# Reshaping a nanobody interface with a clostridial EIIA protein

The target was the ascorbate-specific PTS system EIIA component from Clostridia: MDKILNESHIRIKEKAADWEEAVRKAGAVLVEEGSIRPAYVEKMIQSVKELGPYIVIMPGFALAHAAPCEDVVKSDMALITLDTPVEFGSPNDPVSVLLCLGCTDSTSHLDTLSRVAETLLVEERIDMIAKADSVEEVVRIMAGKEMPA

The starting binder was a nanobody (VHH): EVQLLESGGGLVQPGGSLRLSCAASGRNFLFSAFGWFRQAPGKGREFVATIPWMSSFSYYGDSVKGRFTISRDNSKNTAYLQMNSLRAEDTAVYYCAAANLLSGGFRDEESYDYWGQGTQVTVSS

Predicted complex (target, then binder):
Amino acid sequence: MDKILNESHIRIKEKAADWEEAVRKAGAVLVEEGSIRPAYVEKMIQSVKELGPYIVIMPGFALAHAAPCEDVVKSDMALITLDTPVEFGSPNDPVSVLLCLGCTDSTSHLDTLSRVAETLLVEERIDMIAKADSVEEVVRIMAGKEMPA
Amino acid sequence: EVQLLESGGGLVQPGGSLRLSCAASGRNFLFSAFGWFRQAPGKGREFVATIPWMSSFSYYGDSVKGRFTISRDNSKNTAYLQMNSLRAEDTAVYYCAAANLLSGGFRDEESYDYWGQGTQVTVSS
Repeated sequence: MDKILNESHIRIKEKAADWEEAVRKAGAVLVEEGSIRPAYVEKMIQSVKELGPYIVIMPGFALAHAAPCEDVVKSDMALITLDTPVEFGSPNDPVSVLLCLGCTDSTSHLDTLSRVAETLLVEERIDMIAKADSVEEVVRIMAGKEMPA
Repeated sequence: EVQLLESGGGLVQPGGSLRLSCAASGRNFLFSAFGWFRQAPGKGREFVATIPWMSSFSYYGDSVKGRFTISRDNSKNTAYLQMNSLRAEDTAVYYCAAANLLSGGFRDEESYDYWGQGTQVTVSS
């Protein structure tokens, strides 16, 4: 399986009034898949409240996650794009793309995260994902293919 | 094989400055955090600073806030600790650490997966 991210784990042009709702919507994808429990979503939000917006790791992009724990049933990830960007209070604001990550431990996901990092290293890809009009387009961008204008 | 290699330690006078480096190798560190801890003679290991990834955010121990600055150069997989206004109580072995993915608990040694061998910093007249 060469796909980094399944099409069923992608939602585009989601609506969120603020960063907390955005994180909840990203987490909901994994809750619906059975990969994380709702309590894990609350842990992600609480971590941002305690530590500040450390999860906004590149311009326009947040990696929504918390420490591995029993509320992660299966290592998994989901991606959402936002119809209207949200502010976390980070120098990298505003955020239009969130990747939600659930990990069962600190090591089992390293190869997948390395591939995600290589894909998102170039800032233009985050912008392209944010503007995508279909889930299929997001999948193509994540696979490293250019999209016609 | 992951390796963290510290450098830049040495002897310095009170009020002086040093810059420590931590060169990381053996995997991709883009989503990894780098941290610095220190251990003075006869004491436990103390949290100094952490920088979660390519983020501009950094976190500091209370005793060093305002005097020390952590930074990183992701193109070189290297973290830095700029230490200014050094005091005798900053004398310690400084250890670089890295975490595969850091969320809460960044002050805790147990949150870090890899450790360097340490570099000595001595602040003395």

The site combined target loops (Y54 to M58, H65 to A67), strand residues L63 and L101, and helical surfaces around L51 and from L110 to L121. The nanobody reached this largely hydrophobic surface with all three CDR loops. Numbering is sequential along each chain, with no antibody scheme applied. All structures and binding outcomes were computed, and none was tested experimentally.

## Candidate 1

The swaps were M to S at position 54, S to N at position 55 and G to P at position 104. In CDR2, M54 had rested on target M58 and S55 had grazed target V56 and I57, while G104 in CDR3 had skimmed target S47 and L51.

Predicted affinity increased, and this became the current lead. P104 nestled against target S47, L51, A66 and A67, S54 met target I57, and N55 had no lasting partner. Binder W53 and S56 picked up target M58 and P91, respectively. Proline may have filled space and stiffened CDR3, though its contribution was not isolated.

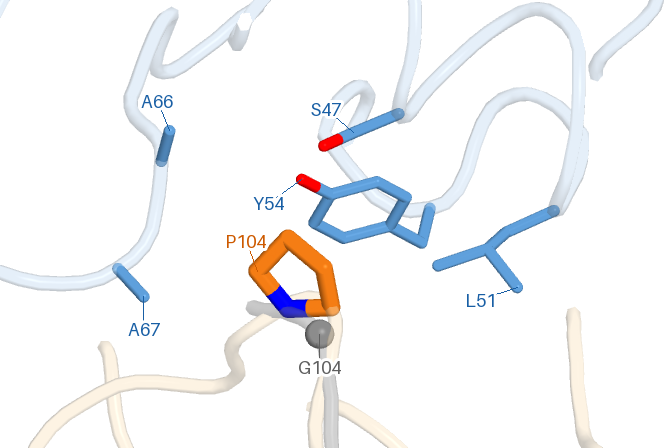
G to P at position 104 near target S47, L51, A66 and A67, with the old side chain gray, the new one orange and target residues blue. Throughout, dashed lines are the polar contacts of just the one model drawn; a bond that most other predictions lack is treated as absent in the text.

## Candidate 2

This candidate paired P to V at position 104 with R to I at position 107. The proline had touched target S47, L51, A66 and A67, whereas R107 had made no persistent contact.

The pair was predicted to be strongly deleterious. No reliable complex emerged, so contacts could not explain why. Either swap might have altered the shape of CDR3.

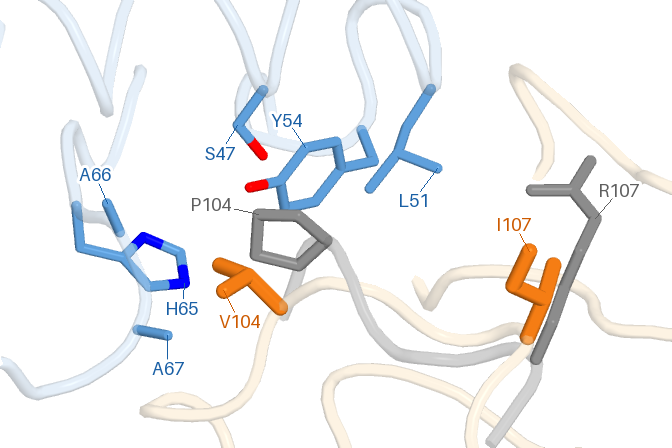
P to V at position 104 and R to I at position 107, with target S47, L51, A66 and A67.

## Candidate 3

Here F to Y at position 31 accompanied D to G at position 113. F31 in CDR1 had sat among target I57, L63, L113, V116 and A117, and binder D113 had hydrogen-bonded to target S106.

This was a far poorer predicted binder, with no trustworthy placement. A hydroxyl could be costly in such a greasy pocket, although the glycine might also have loosened CDR3.

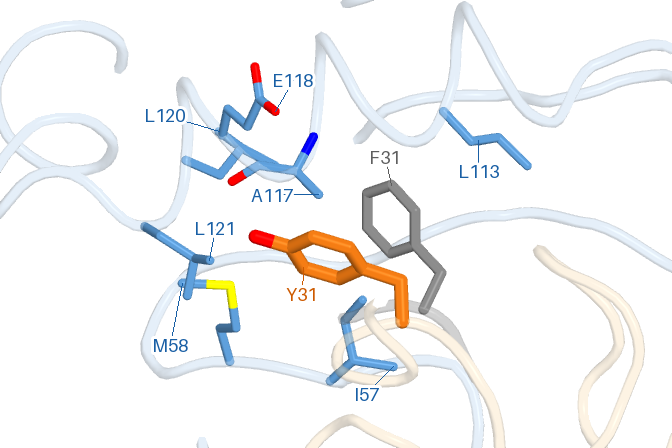
F to Y at position 31, laid onto the earlier design's pose, with target I57, L113 and A117.

## Candidate 4

The lone swap was R to K at position 27, where the CDR1 arginine had leaned on target L110.

It was predicted to be neutral and was not kept. The lysine made no consistent contact, suggesting that the arginine's contact had mattered little.

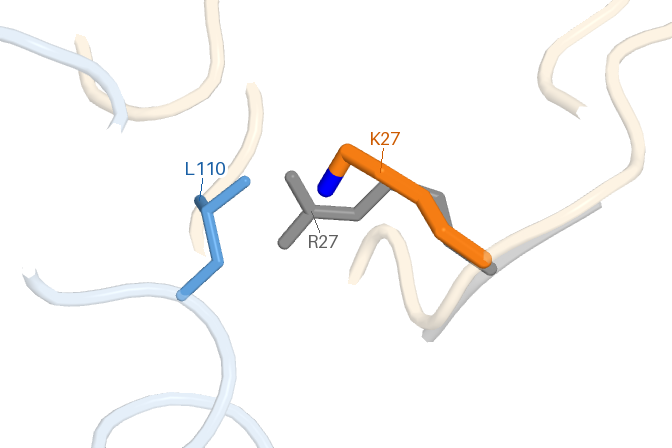
R to K at position 27, with target L110.

## Candidate 5

CDR3 received F to W at position 106 and Y to E at position 114. F106 had lain against target L51, and Y114 had brushed target L110.

Predicted affinity fell sharply, and the binding geometry was left uncertain. The bulkier ring or the new charge could have been responsible.

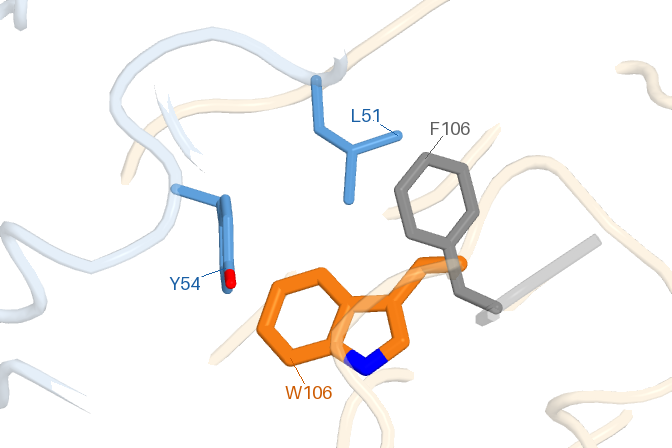
F to W at position 106, with target L51 and Y54.

## Candidate 6

Next came L to I at position 30 and F to Y at position 106. In the current lead, L30 touched target A117 and L121, and F106 touched target L51.

These conservative swaps were predicted to destabilize the complex severely. Without a dependable structure, I could only guess at poorly tolerated branching in CDR1 or an unwelcome hydroxyl in CDR3.

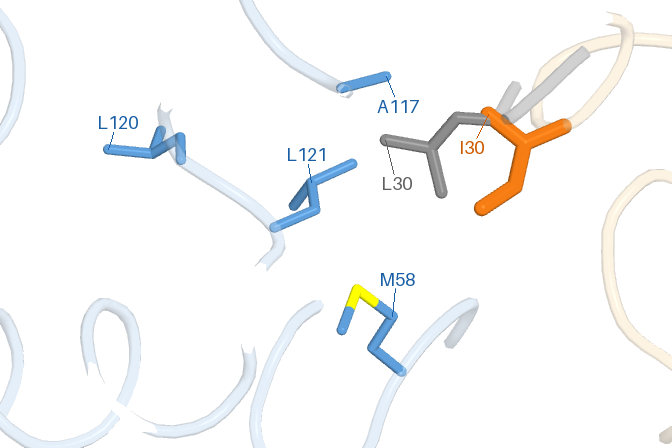
L to I at position 30, with target M58, A117, L120 and L121.

## Candidate 7

This candidate combined L to T at position 101, F to L at position 106 and D to N at position 113. Binder L101 had contacted H65 and L101 of the target, F106 had met target L51, and D113 had bonded to target S106.

The set was predicted to weaken binding greatly, and the nanobody could not be placed with confidence. Shrinking two hydrophobic side chains plausibly undermined CDR3 packing.

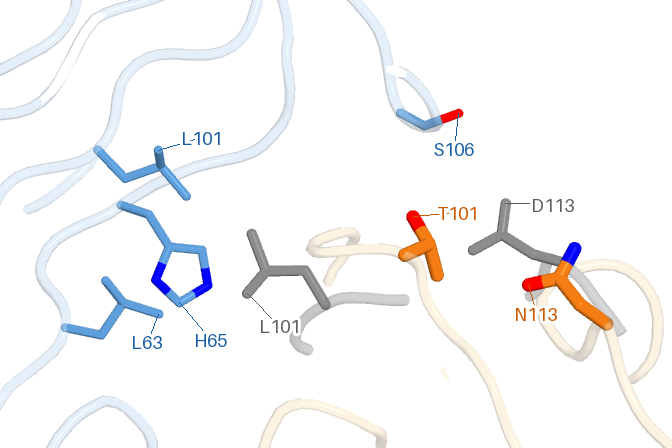
L to T at position 101 and D to N at position 113, with target L63, H65, L101 and S106.

## Candidate 8

The swaps were L to M at position 30, S to T at position 54 and Y to E at position 59. L30 had touched target A117 and L121, and S54 target I57. Y59 had rested on target Y54 and hydrogen-bonded to the backbone of target L51 and Y54.

Predicted affinity dropped steeply. No credible arrangement was found, leaving the cause unresolved.

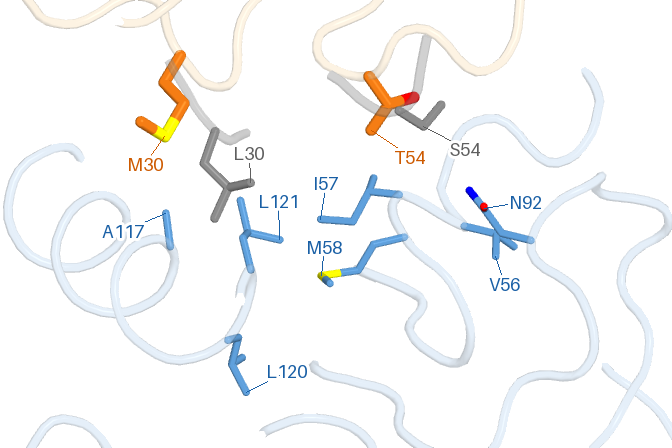
L to M at position 30 and S to T at position 54, with target I57, M58, A117 and L121.

## Candidate 9

CDR2 received P to L at position 52 and Y to V at position 59. P52 had lacked a regular partner, while Y59 had engaged target Y54 and the backbone of target L51.

Together they were predicted to strengthen binding, and this became the current lead. L52 now lay against target Y54, and V59 lost steady contact. Binder S54 and N55 gained hydrogen bonds to the backbone of target I57 and Y54, respectively, and L30 reached target M58. Meanwhile, binder W53, S56 and F57 let go of target M58, P91 and P53, respectively. Removing the proline may have let CDR2 resettle, repaying the lost tyrosine bonds, but neither swap was tried alone.

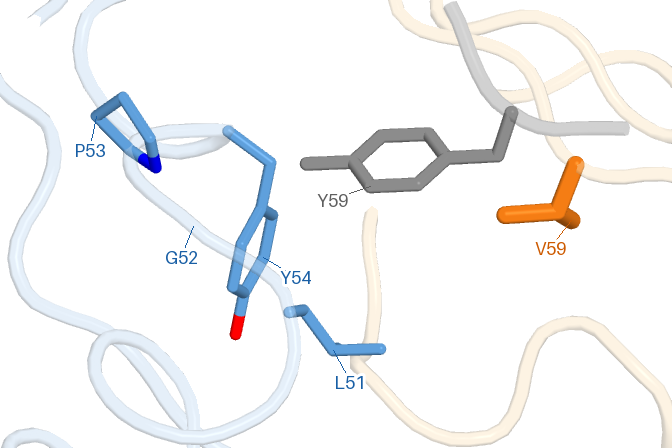
Y to V at position 59, with target L51, G52, P53 and Y54.

## Candidate 10

This candidate carried F to I at position 31, P to S at position 104 and D to N at position 113. F31 had occupied its hydrophobic pocket, P104 had contacted target S47, A66 and A67, and D113 had bonded to target S106.

It was a much poorer predicted binder. The nanobody shifted, I31 disengaged, and S104 and N113 only grazed target A67 and T107, respectively. Binder L30 traded target M58, A117 and L121 for target L113. Losing the aromatic anchor, the proline's packing or both probably unseated the interface.

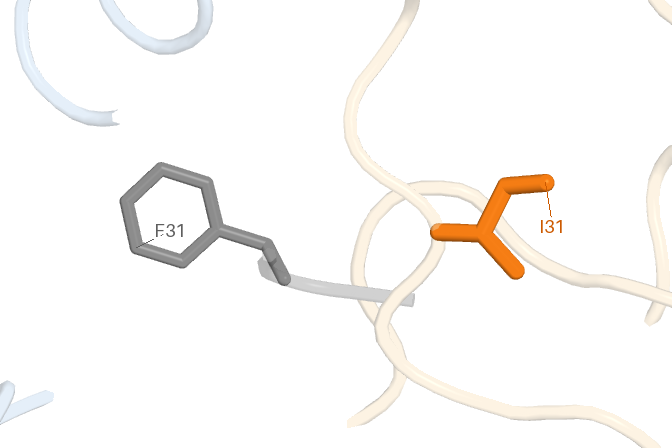
F to I at position 31, with the old binder laid onto the new pose and no target residue near enough to draw.

## Candidate 11

Here L to M at position 30 came with L to S at position 102. L30 had touched target M58, A117 and L121. L102 had pressed against target Y54 and L63, with its backbone hydrogen-bonded to target H65.

The combination was predicted to be highly deleterious. M30 kept the same partners, but S102 retained only the backbone bond. Binder S54 also lost target I57, and binder L101 lost target H65. I suspected the missing hydrophobic bulk at position 102, though methionine could not be cleared.

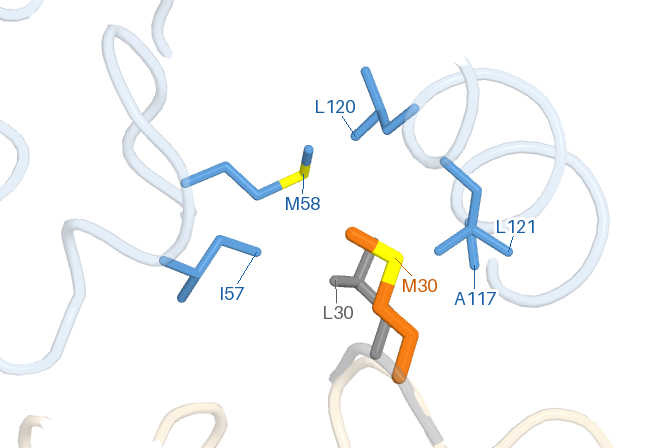
L to M at position 30, with target M58, A117 and L121.

## Candidate 12

The swaps were N to Y at position 55 and S to A at position 103. N55 had hydrogen-bonded to the backbone of target Y54 and V56 and touched target I57, while S103 had skimmed target A67.

Predicted binding weakened markedly. Y55 lay against target P91 instead, and A103 just reached target H65. Binder L101 and L102 lost target H65 and L63, respectively. Tyrosine probably could not reproduce the compact amide's bonds, although the alanine may have contributed.

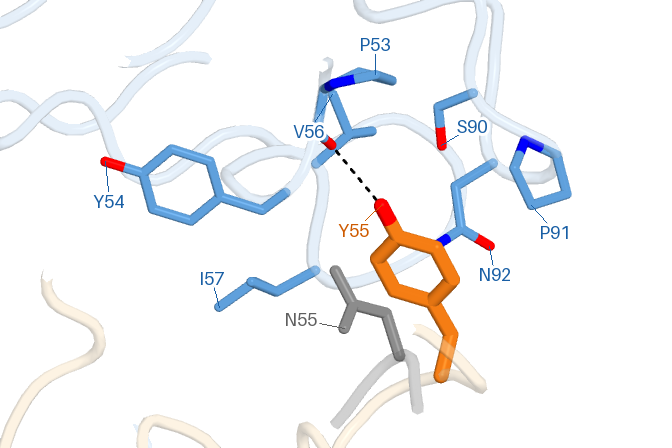
N to Y at position 55, with target Y54, V56, I57 and P91.

## Candidate 13

This candidate joined F to M at position 57 with N to W at position 100. Binder F57 had rested on target Y54, and N100 had touched target L110 and bonded to the backbone of target S106.

The swaps were predicted to destabilize the complex substantially. Both new residues kept those contacts, and W100 added target L113. However, binder S54 lost its bond to target I57, N55 its contact with that residue, and L102 its contact with target L63. The large indole may have disturbed the wider fit, but the local contacts did not explain the loss.

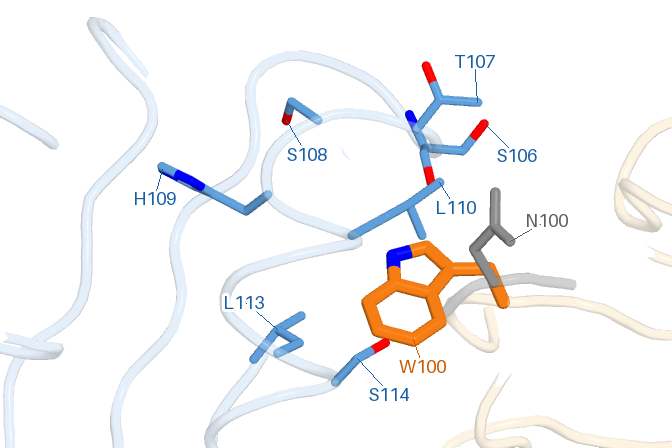
N to W at position 100, with target S106, L110 and L113.

## Candidate 14

The single swap was L to F at position 102. The leucine had contacted target Y54 and L63 and made a backbone hydrogen bond to target H65.

It was predicted to be beneficial, and the candidate became the current lead. F102 kept those interactions and added packing with target I55, I57 and H65, while binder L30 gained target I57. The ring likely filled this hydrophobic hollow more completely, outweighing the hydrogen bonds that binder S54 and N100 lost to the target backbone.

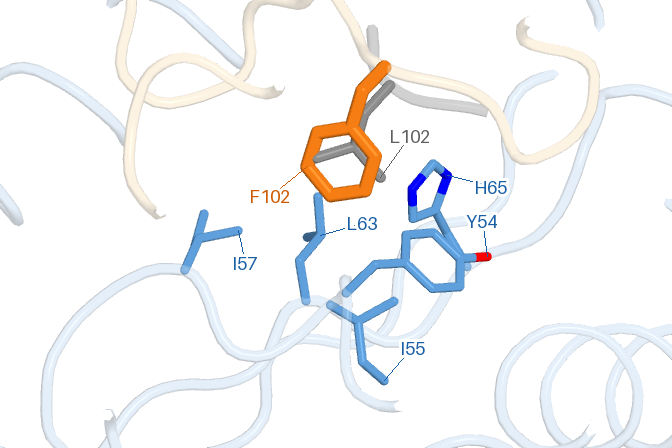
L to F at position 102, with target Y54, I55, I57, L63 and H65.

## Candidate 15

The swap was D to T at position 113, where the aspartate had hydrogen-bonded to target S106.

Predicted affinity was essentially unchanged, so the current lead stood. T113 only brushed target S106, implying that the bond was dispensable and that earlier losses involving this position may have owed more to the accompanying swaps.

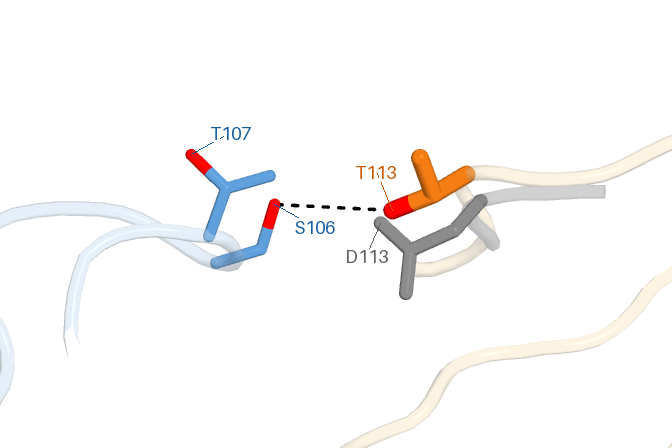
D to T at position 113, with target S106 and T107.

## The resulting design and the target's preferences

Candidate 14 was the best design overall: EVQLLESGGGLVQPGGSLRLSCAASGRNFLFSAFGWFRQAPGKGREFVATILWSNSFSVYGDSVKGRFTISRDNSKNTAYLQMNSLRAEDTAVYYCAAANLFSPGFRDEESYDYWGQGTQVTVSS

It carried L52, S54, N55, V59, F102 and P104 as changes from the start, and was a far better predicted binder with a confidently modelled interface.

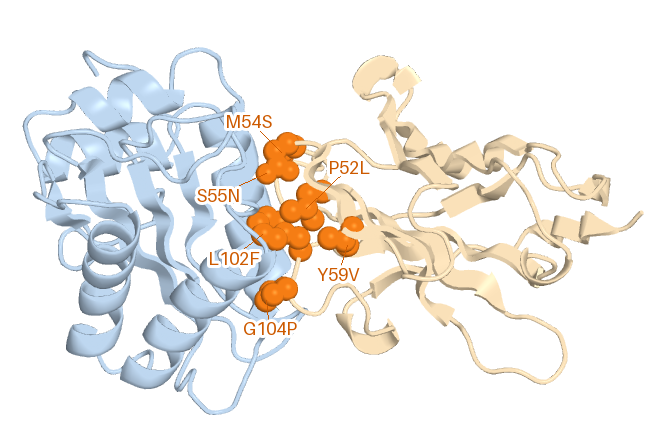
The final complex, with the target pale blue, the binder pale orange and side chains that differ from the start as orange spheres.

The predictions favored a hydrophobic core, with binder F31 and F102 both against target I57 and L63, and binder L30 covering target M58, A117, L120 and L121. Of these, only phenylalanine at position 102 was supported by a single swap. Around the core, they favored nonpolar side chains at binder positions 52, 57, 101 and 106, proline at 104, and a compact amide at 55 to bond with the target backbone. Binder positions 27 and 113 tolerated a change, and the tyrosine at 59 was expendable alongside L52.

The predictions argued against shrinking the core residues or making them more polar, replacing binder P104 or F106, and putting large aromatics at positions 55 or 100. Those cautions all came from combined swaps, so each remained an inference.